A binder for this site on the spindle assembly checkpoint component MAD1 from Nematocida faced a mixed surface: a helix bearing charged, polar and aliphatic side chains, flanked by strands and loops. The chemical problem was to cover nonpolar groups without leaving polar ones stranded. The structures and outcomes below were all computed, and presumably amount to reasonable guesses rather than measurements.

Target sequence: MDRREIDELNKKMSSTIDLVGNIFGYEVKLIGNNRLAIRSLYAFDEDDVFIITVTKNGMQLDMNDYLKKFEKERKLYLDGAKSLGAFLSAVTLSLFEKNTFQ

Starting nanobody sequence: EVQLVESGGGVVQPGGSLRLSCAASGSTDGVYAMAWYRQAPGKQRELVALIFWLGVTHSADSVKGRFTISRVNAKDTVYLQMNSLRPEDTALYYCYMIKTVGGESVDYWGQGTLVTVSS

In silico complex, binder last:
Amino acid sequence: MDRREIDELNKKMSSTIDLVGNIFGYEVKLIGNNRLAIRSLYAFDEDDVFIITVTKNGMQLDMNDYLKKFEKERKLYLDGAKSLGAFLSAVTLSLFEKNTFQ
Amino acid sequence: EVQLVESGGGVVQPGGSLRLSCAASGSTDGVYAMAWYRQAPGKQRELVALIFWLGVTHSADSVKGRFTISRVNAKDTVYLQMNSLRPEDTALYYCYMIKTVGGESVDYWGQGTLVTVSS
């Protein structure tokens, strides 16, 4: 396997992951070393991203300035319900409502 | 800029074992694969083992079951455990890294570490 084949395999993997993310309302980029940058399709700024670290034990959101803006959703869905999926869905609905109704 | 430094090469008898190490220095942001290649005298460089994001691996058929690639993300280090070594495994072994920089793939090569399998 040469460099070109390695690059093509990585591109196919990245595209597949992003496609799955888009189904749930997110752009997904692999940023190396088991980390993902995810951005809601309804986010206001290009830099409004969450960072997820993927380990053998699961996925964790890294605390950053953008994540701090969602304290209510974090408390309900990450701390309380312990569900990343619920958290991300709540963020999507919150941002969609802001974009659509105001 | 990335520098790759290999170690662990040497002379071993057939059936013996060696573990190669490759330490990366500099920025490893965007790394999506690391690998070991080897080149024997008069032959073309060939892939030995490859490790992708999330630890997905691939090995050449000639070394499958004998060689294992692994990575420790906290140390930016990749290993090649070589067991049941054969004279035909004699080669210069190169560490390889490929990463995304500005949407384009960029690769890096180490200097090589020599493995000699002979009695």

Residues were numbered sequentially along each chain, without an antibody numbering scheme. Mutations always refer to the binder, and each step was compared with the running best, initially the starting nanobody.

## Step 1: positions 52 and 96

The first step combined p.Phe52Ile in CDR2 with p.Tyr96Thr in CDR3. Neither original residue had assignable contacts, because the starting nanobody could not be placed reliably on the target. With both mutations applied, binding was predicted to weaken. Placement remained uncertain, so contacts offered no explanation.

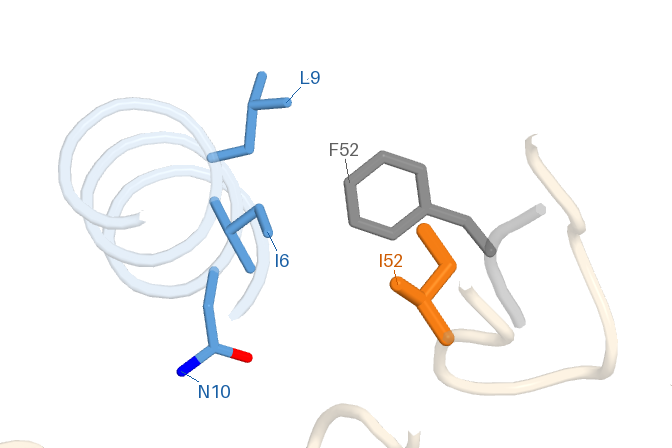
Binder mutation p.Phe52Ile near target Ile6, Leu9 and Asn10, with the old side chain gray, the new one orange and target residues blue. The close-ups each come from a single predicted structure, whose polar contacts are dashed; the text counts only contacts that most of the models share.

## Step 2: position 33

Mutation p.Ala33Ile enlarged a small CDR1 side chain whose contacts were likewise undefined. Predicted affinity was greatly improved, and this variant became the running best. A credible pose emerged, with Ile33 resting against target Ile6, Leu9, Asn10 and Met13 and its backbone hydrogen-bonding to Asn10. The branched hydrocarbon probably covered a nonpolar stretch of helix that a methyl group could not.

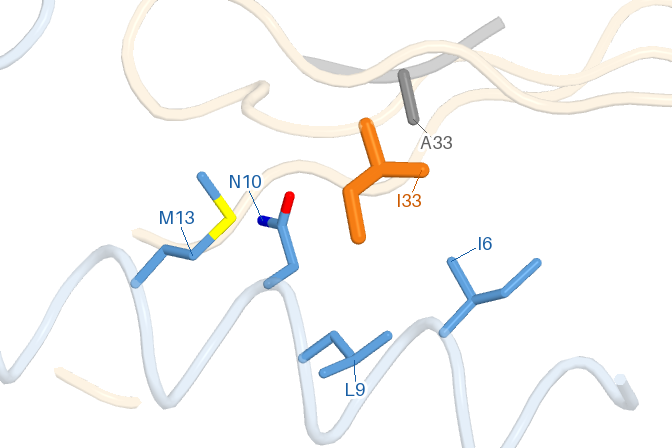
Mutation p.Ala33Ile with target Ile6, Leu9, Asn10 and Met13.

## Step 3: positions 28 and 31

In CDR1, p.Thr28Leu and p.Val31Met replaced residues at the margin of contact: Thr28 grazed target Gly32, and Val31 grazed target Asn10 and Leu30. For this variant, predicted affinity fell. Leu28 made no lasting contact, while Met31 lay against target Asn10, Met13 and Leu30. The pose shifted, and although new contacts formed around target Gly32 and Asn33, binder Asp29 lost its hold on Ile31 and Gly32, and binder Gly30 its bond to Asn10. The added bulk may have displaced the loop.

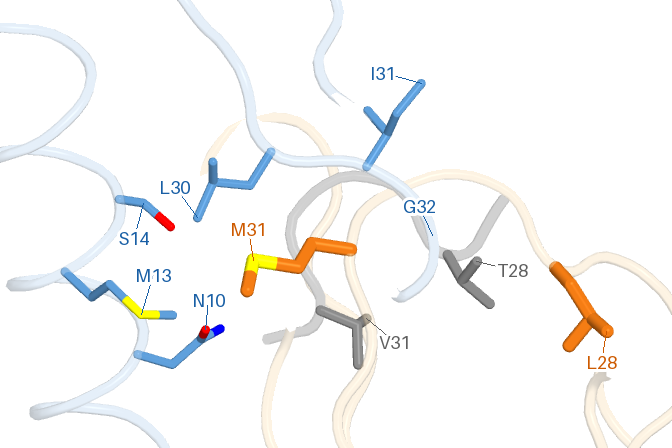
Mutations p.Thr28Leu and p.Val31Met with target Asn10, Met13, Leu30 and Gly32.

## Step 4: position 50

Mutation p.Leu50Val shortened a CDR2 residue that brushed target Met1 and Ile6. Once it was applied, the modelled interaction weakened. Val50 sat more firmly against Ile6, but the pose moved and binder Asp29 and Gly30 lost the same contacts as in step 3. Closer local packing apparently came at the expense of CDR1.

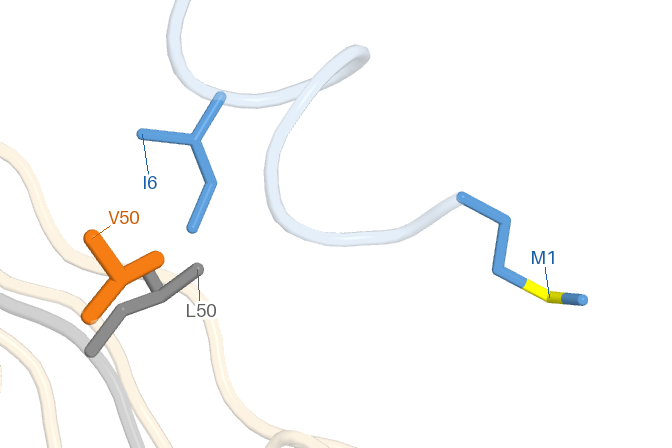
Mutation p.Leu50Val with target Met1 and Ile6.

## Step 5: positions 32 and 96

This step paired p.Tyr32Arg with p.Tyr96Trp. In CDR1, Tyr32 had covered target Asn10, Met13, Ser14, Ile17 and Leu30, with a backbone hydrogen bond to Asn10; Tyr96 had leaned on target Arg3 and Ile6. Predicted affinity was severely compromised, and no reliable pose remained. A charged, flexible arginine plausibly suited the largely nonpolar patch poorly, though the larger ring at 96 may have contributed.

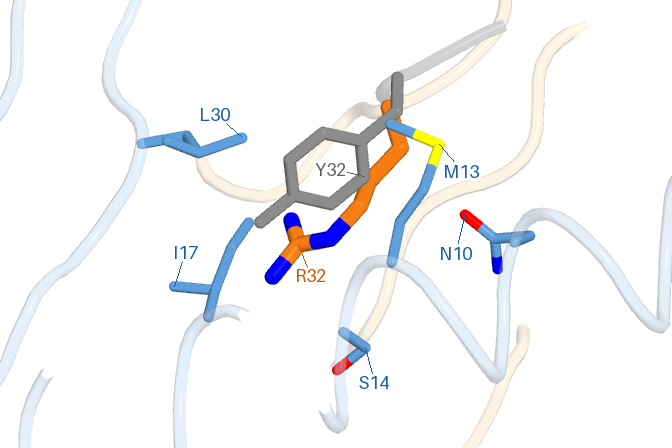
Mutation p.Tyr32Arg with target Asn10, Met13, Ser14, Ile17 and Leu30.

## Step 6: positions 98 and 103

Mutations p.Ile98Asn and p.Gly103Asn introduced amides into CDR3, where Ile98 had adjoined target Asp7 and Asn10 and Gly103 had skimmed target Lys11. Computed affinity stayed about level, and the running best was retained. Asn98 preserved the packing and a backbone bond to Asn10 while adding hydrogen bonds to both neighbours; Asn103 remained peripheral. The new bonds may only have repaid the cost of stripping water from an amide.

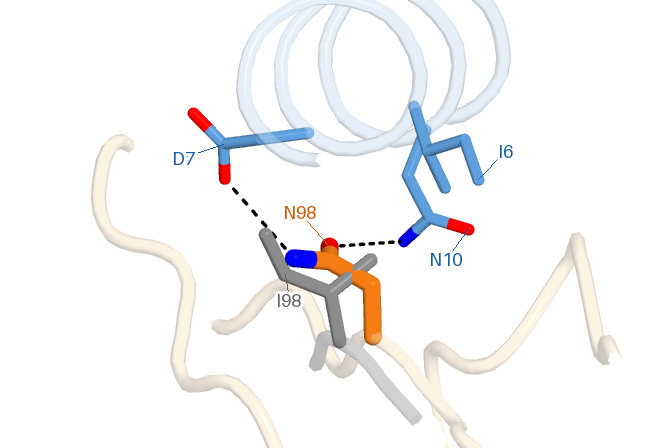
Mutation p.Ile98Asn with target Ile6, Asp7 and Asn10.

## Step 7: position 31

Here p.Val31Met was tested alone, replacing the valine that lightly met target Asn10 and Leu30. Binding was predicted to weaken sharply, and the binder could no longer be placed with confidence. Methionine was thus sufficient to do harm, perhaps by crowding the loop. Why it fared less badly alongside Leu28 in step 3 was unclear.

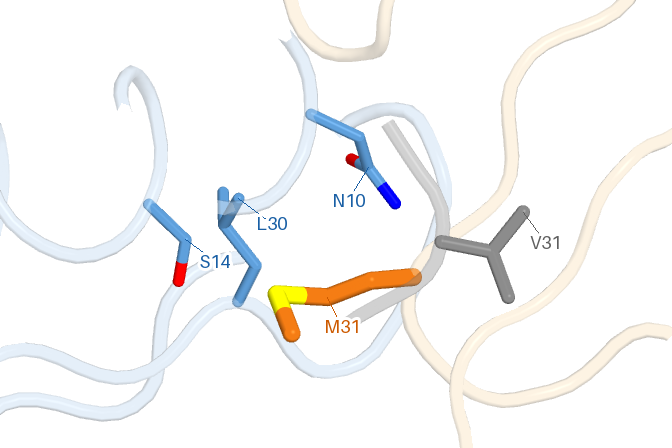
Mutation p.Val31Met with target Asn10, Ser14 and Leu30.

## Step 8: positions 32 and 96

Mutations p.Tyr32Val and p.Tyr96Glu removed the ring spanning target Asn10 to Ile17 and Leu30, and the ring beside target Arg3 and Ile6. Expected affinity was heavily compromised, with no dependable pose. Valine probably covered too little of the patch, and any attraction between Glu96 and target Arg3 did not rescue the pair.

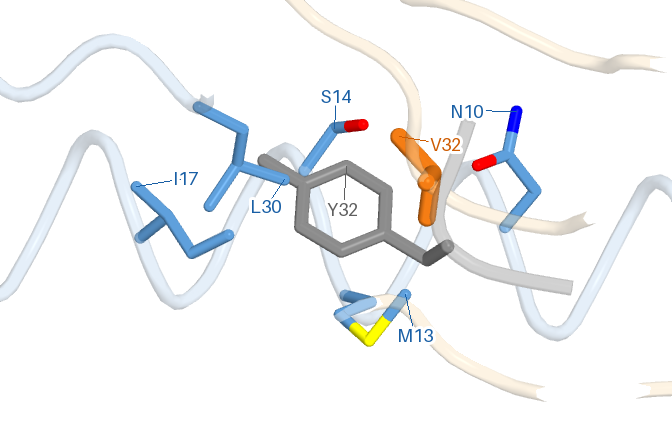
Mutation p.Tyr32Val with target Asn10, Met13, Ser14, Ile17 and Leu30.

## Step 9: positions 31 and 32

Mutations p.Val31Trp and p.Tyr32Ile altered adjacent residues, one marginally and one extensively engaged around target Asn10 and Leu30. Predicted affinity fell steeply, and the pose became indeterminate. Crowding at 31, loss of the flat ring at 32, or both could have been responsible.

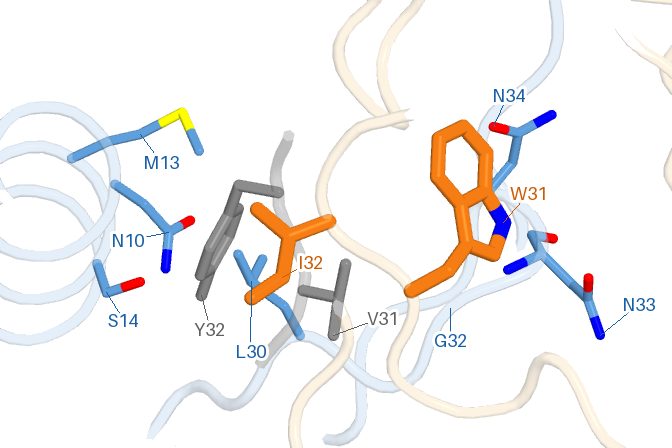
Mutations p.Val31Trp and p.Tyr32Ile with target Asn10, Met13, Ser14 and Leu30.

## Step 10: positions 31 and 34

In CDR1, p.Val31Ala trimmed the side chain skirting target Asn10 and Leu30, while p.Met34Arg replaced one without a stable target contact. With these applied, binding was predicted to strengthen, and both were carried forward. Ala31 kept the light contacts, and Arg34 just reached target Asn33. Binder Trp53 gained target Val54 and framework Arg71 engaged target Asn33, while binder Leu47 and Tyr96 released Met1 and Ile6, respectively. The binder may have settled toward the target's loop and strands, but neither mutation could be credited alone.

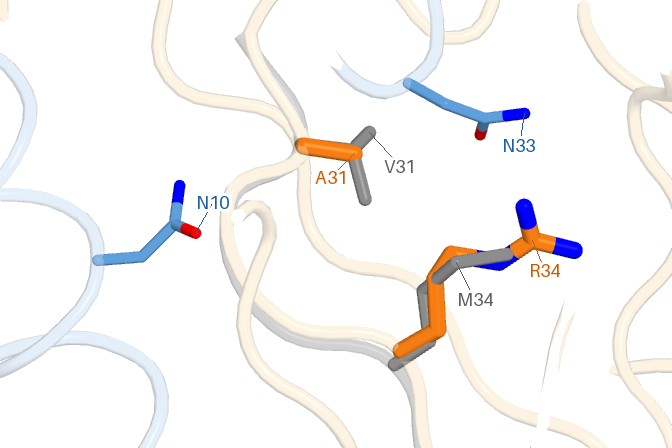
Mutations p.Val31Ala and p.Met34Arg with target Asn10 and Asn33.

## Step 11: positions 33 and 52

Mutations p.Ile33Tyr and p.Phe52Tyr changed the two residues sharing target Leu9 and Met13; Ile33 also contacted Ile6 and Asn10. Modelled affinity was badly compromised, and no trustworthy pose was found. Extra bulk at 33, or a hydroxyl forced against nonpolar groups at either position, may have disrupted this cluster.

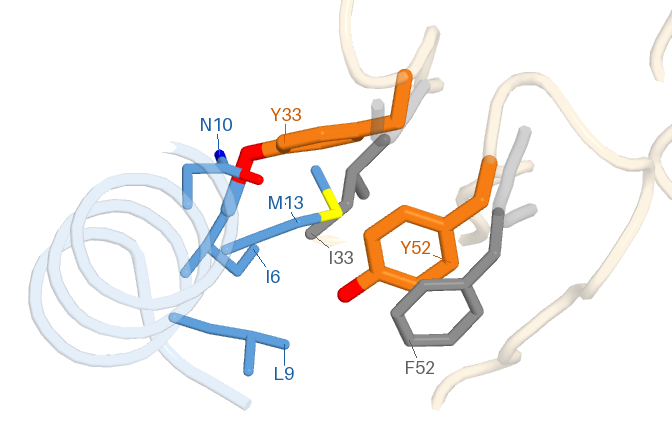
Mutations p.Ile33Tyr and p.Phe52Tyr with target Ile6, Leu9, Asn10 and Met13.

## Step 12: positions 99 and 100

In CDR3, p.Lys99Tyr was combined with p.Thr100Val. Lys99 had grazed target Asn10, whereas Thr100 had hydrogen-bonded to it and lain against Lys11 and Ser14. Predicted affinity fell. Val100 touched the same residues but lacked the hydroxyl for that bond. Tyr99 bonded to Asn10 through its backbone, yet binder Gly30, Tyr32 and Ile33 all lost their backbone bonds to it. Disruption of this network probably outweighed gains near target Asn33 and Asn34.

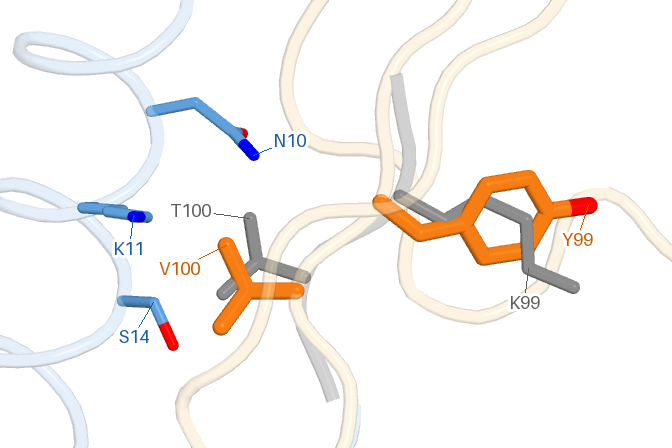
Mutations p.Lys99Tyr and p.Thr100Val with target Asn10, Lys11 and Ser14.

## Step 13: positions 52 and 96

Mutations p.Phe52Ile and p.Tyr96Pro replaced the rings resting on target Leu9 and Met13 and on target Arg3, respectively. With both in place, binding was expected to weaken. Ile52 retained only Met13, and Pro96 made no persistent contact. Despite some gains elsewhere, binder Trp53 also left target Ile17. Reduced coverage of the helix was a likely cause, and proline may also have strained the backbone.

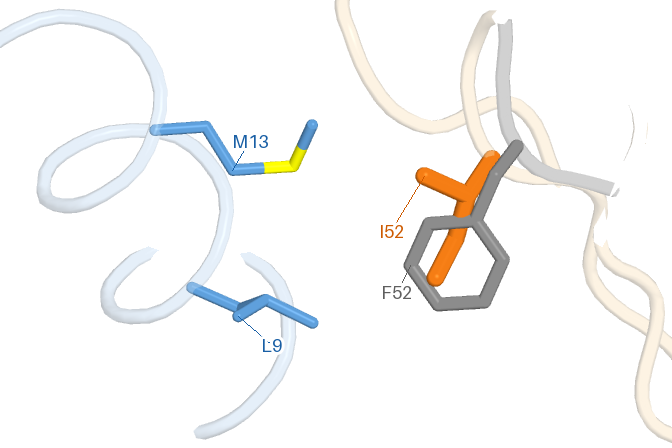
Mutation p.Phe52Ile with target Leu9 and Met13.

## Step 14: positions 32 and 98

Mutations p.Tyr32Ser and p.Ile98Thr put small hydroxyl-bearing residues in place of the ring over the target's Met13, Ile17 and Leu30 patch and the isoleucine beside its Asp7 and Asn10. Predicted affinity was greatly compromised, and the binder lacked a reliable placement. Since a polar residue at 98 had been tolerated in step 6, loss of Tyr32 was the likelier cause.

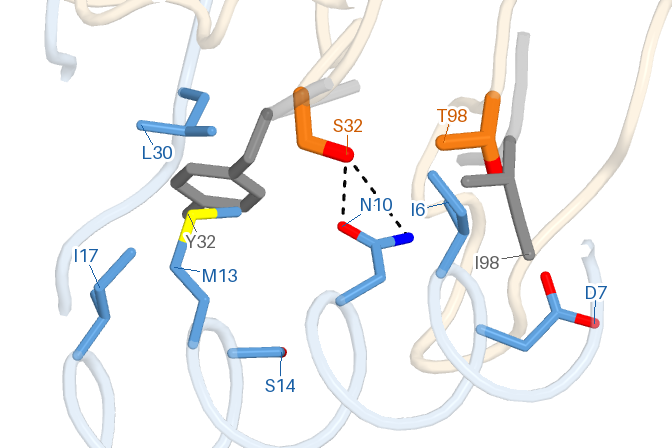
Mutations p.Tyr32Ser and p.Ile98Thr with target Asp7, Asn10, Met13, Ile17 and Leu30.

## Step 15: positions 102 and 107

Mutations p.Gly102Arg and p.Asp107Asn changed CDR3 residues that had no consistent target contact. Computed affinity rose, and both entered the running best. Arg102 lightly approached target Glu46, and Asn107 target Arg3 and Asp7. Binder Tyr37 gained a hydrogen bond to the Arg3 backbone, Tyr96 gained one to Asp7, and Leu50 closed on Ile6, although binder Arg71 and Ser105 lost hydrogen bonds. A more positive loop may have suited the nearby acidic residues, but the individual contributions were unresolved.

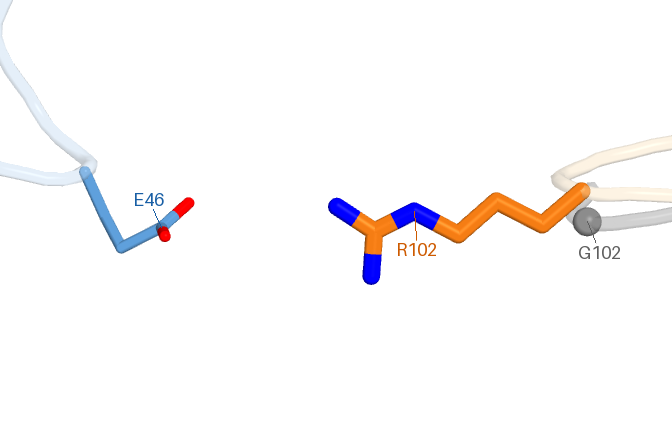
Mutation p.Gly102Arg with target Glu46.

## Step 16: positions 33 and 98

Mutations p.Ile33Gln and p.Ile98Tyr replaced the isoleucines flanking target Asn10, one also touching Ile6, Leu9 and Met13, the other Asp7. When they were applied, predicted binding weakened markedly. Gln33 hydrogen-bonded to Asn10 but gave up the nonpolar packing, while Tyr98 reached Met13 and Ser14 in a shifted pose. Binder Gly30 and Tyr32 lost their bonds to Asn10, and binder Arg45 came near the like-charged target Arg3. New polar bonds seemingly could not replace the hydrophobic anchor.

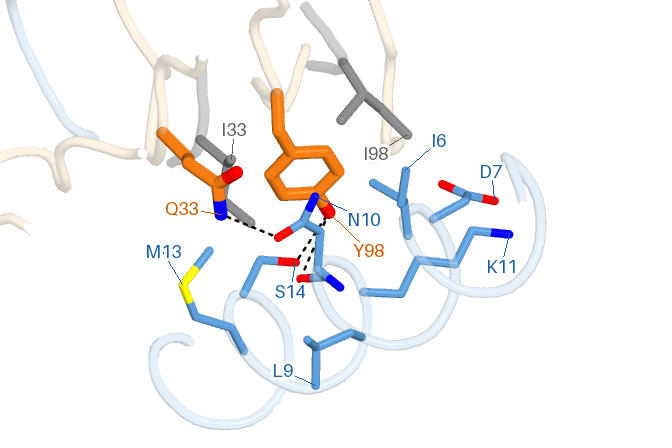
Mutations p.Ile33Gln and p.Ile98Tyr with target Ile6, Leu9, Asn10, Met13 and Ser14.

## Step 17: positions 30 and 96

Mutation p.Gly30Tyr was paired with p.Tyr96Asn. The Gly30 backbone had bonded to target Asn10 and Leu30, while Tyr96 had lain against target Arg3 and bonded to Asp7. Predicted affinity was compromised. Tyr30 kept the Leu30 bond and met target Lys29, but lost Asn10, as did binder Tyr32; Asn96 made no stable contact. A new salt bridge between binder Glu104 and target Lys11 did not compensate. Glycine may have allowed a backbone geometry that tyrosine disfavored.

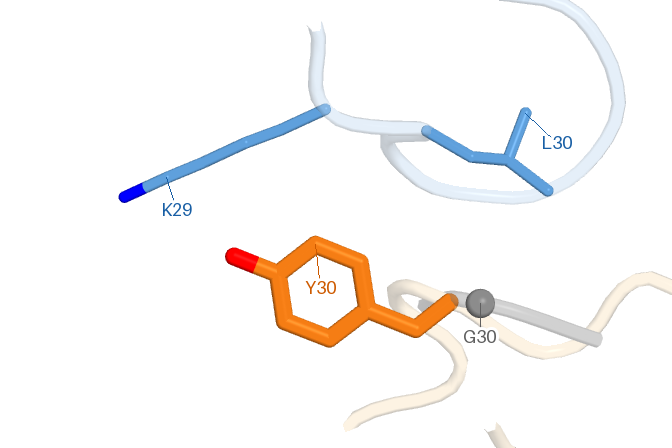
Mutation p.Gly30Tyr with target Lys29 and Leu30.

## The resulting design

The best design overall was that of step 15, carrying p.Val31Ala, p.Ala33Ile, p.Met34Arg, p.Gly102Arg and p.Asp107Asn. It was predicted to bind far better than the starting nanobody, through an interface modelled with moderate confidence.

Final sequence: EVQLVESGGGVVQPGGSLRLSCAASGSTDGAYIRAWYRQAPGKQRELVALIFWLGVTHSADSVKGRFTISRVNAKDTVYLQMNSLRPEDTALYYCYMIKTVRGESVNYWGQGTLVTVSS

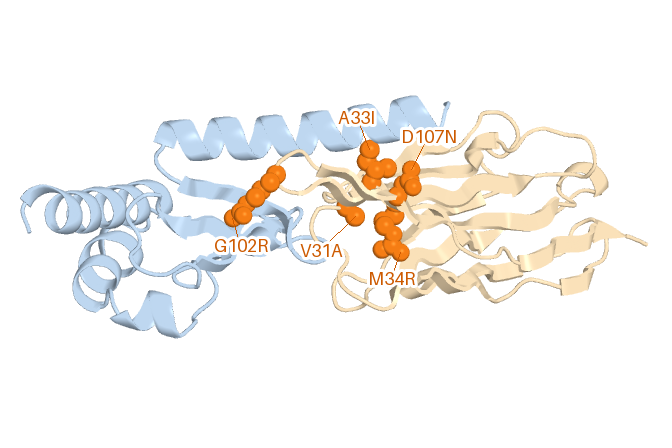
The final complex, with the target pale blue, the binder pale orange and side chains differing from the start as orange spheres.

The predictions favored nonpolar coverage of the target helix. Binder Ile33, the only isolated gain, covered Ile6, Leu9 and Met13, assisted by Phe52. Binder Tyr32 and Trp53 extended that coverage to Ile17 and Leu30, and every variant lacking Tyr32 lost its pose, though each carried a second mutation. Target Asn10 called for polar partners, supplied by the backbones of binder Gly30, Tyr32, Ile33 and Ile98 and by the Thr100 hydroxyl.

At the edges, binder Tyr37, Tyr96 and Trp109 surrounded target Arg3, while framework residues 71 to 73 and 75 engaged target Asn33. The predictions also favored a small residue at binder position 31, leucine over valine at 50 and, tentatively, a more positive CDR3. They disfavored bulk at 30 or 31, polar or aromatic replacements at 33, loss of the rings at 32, 52 or 96, and local gains bought by breaking the hydrogen bonds around target Asn10.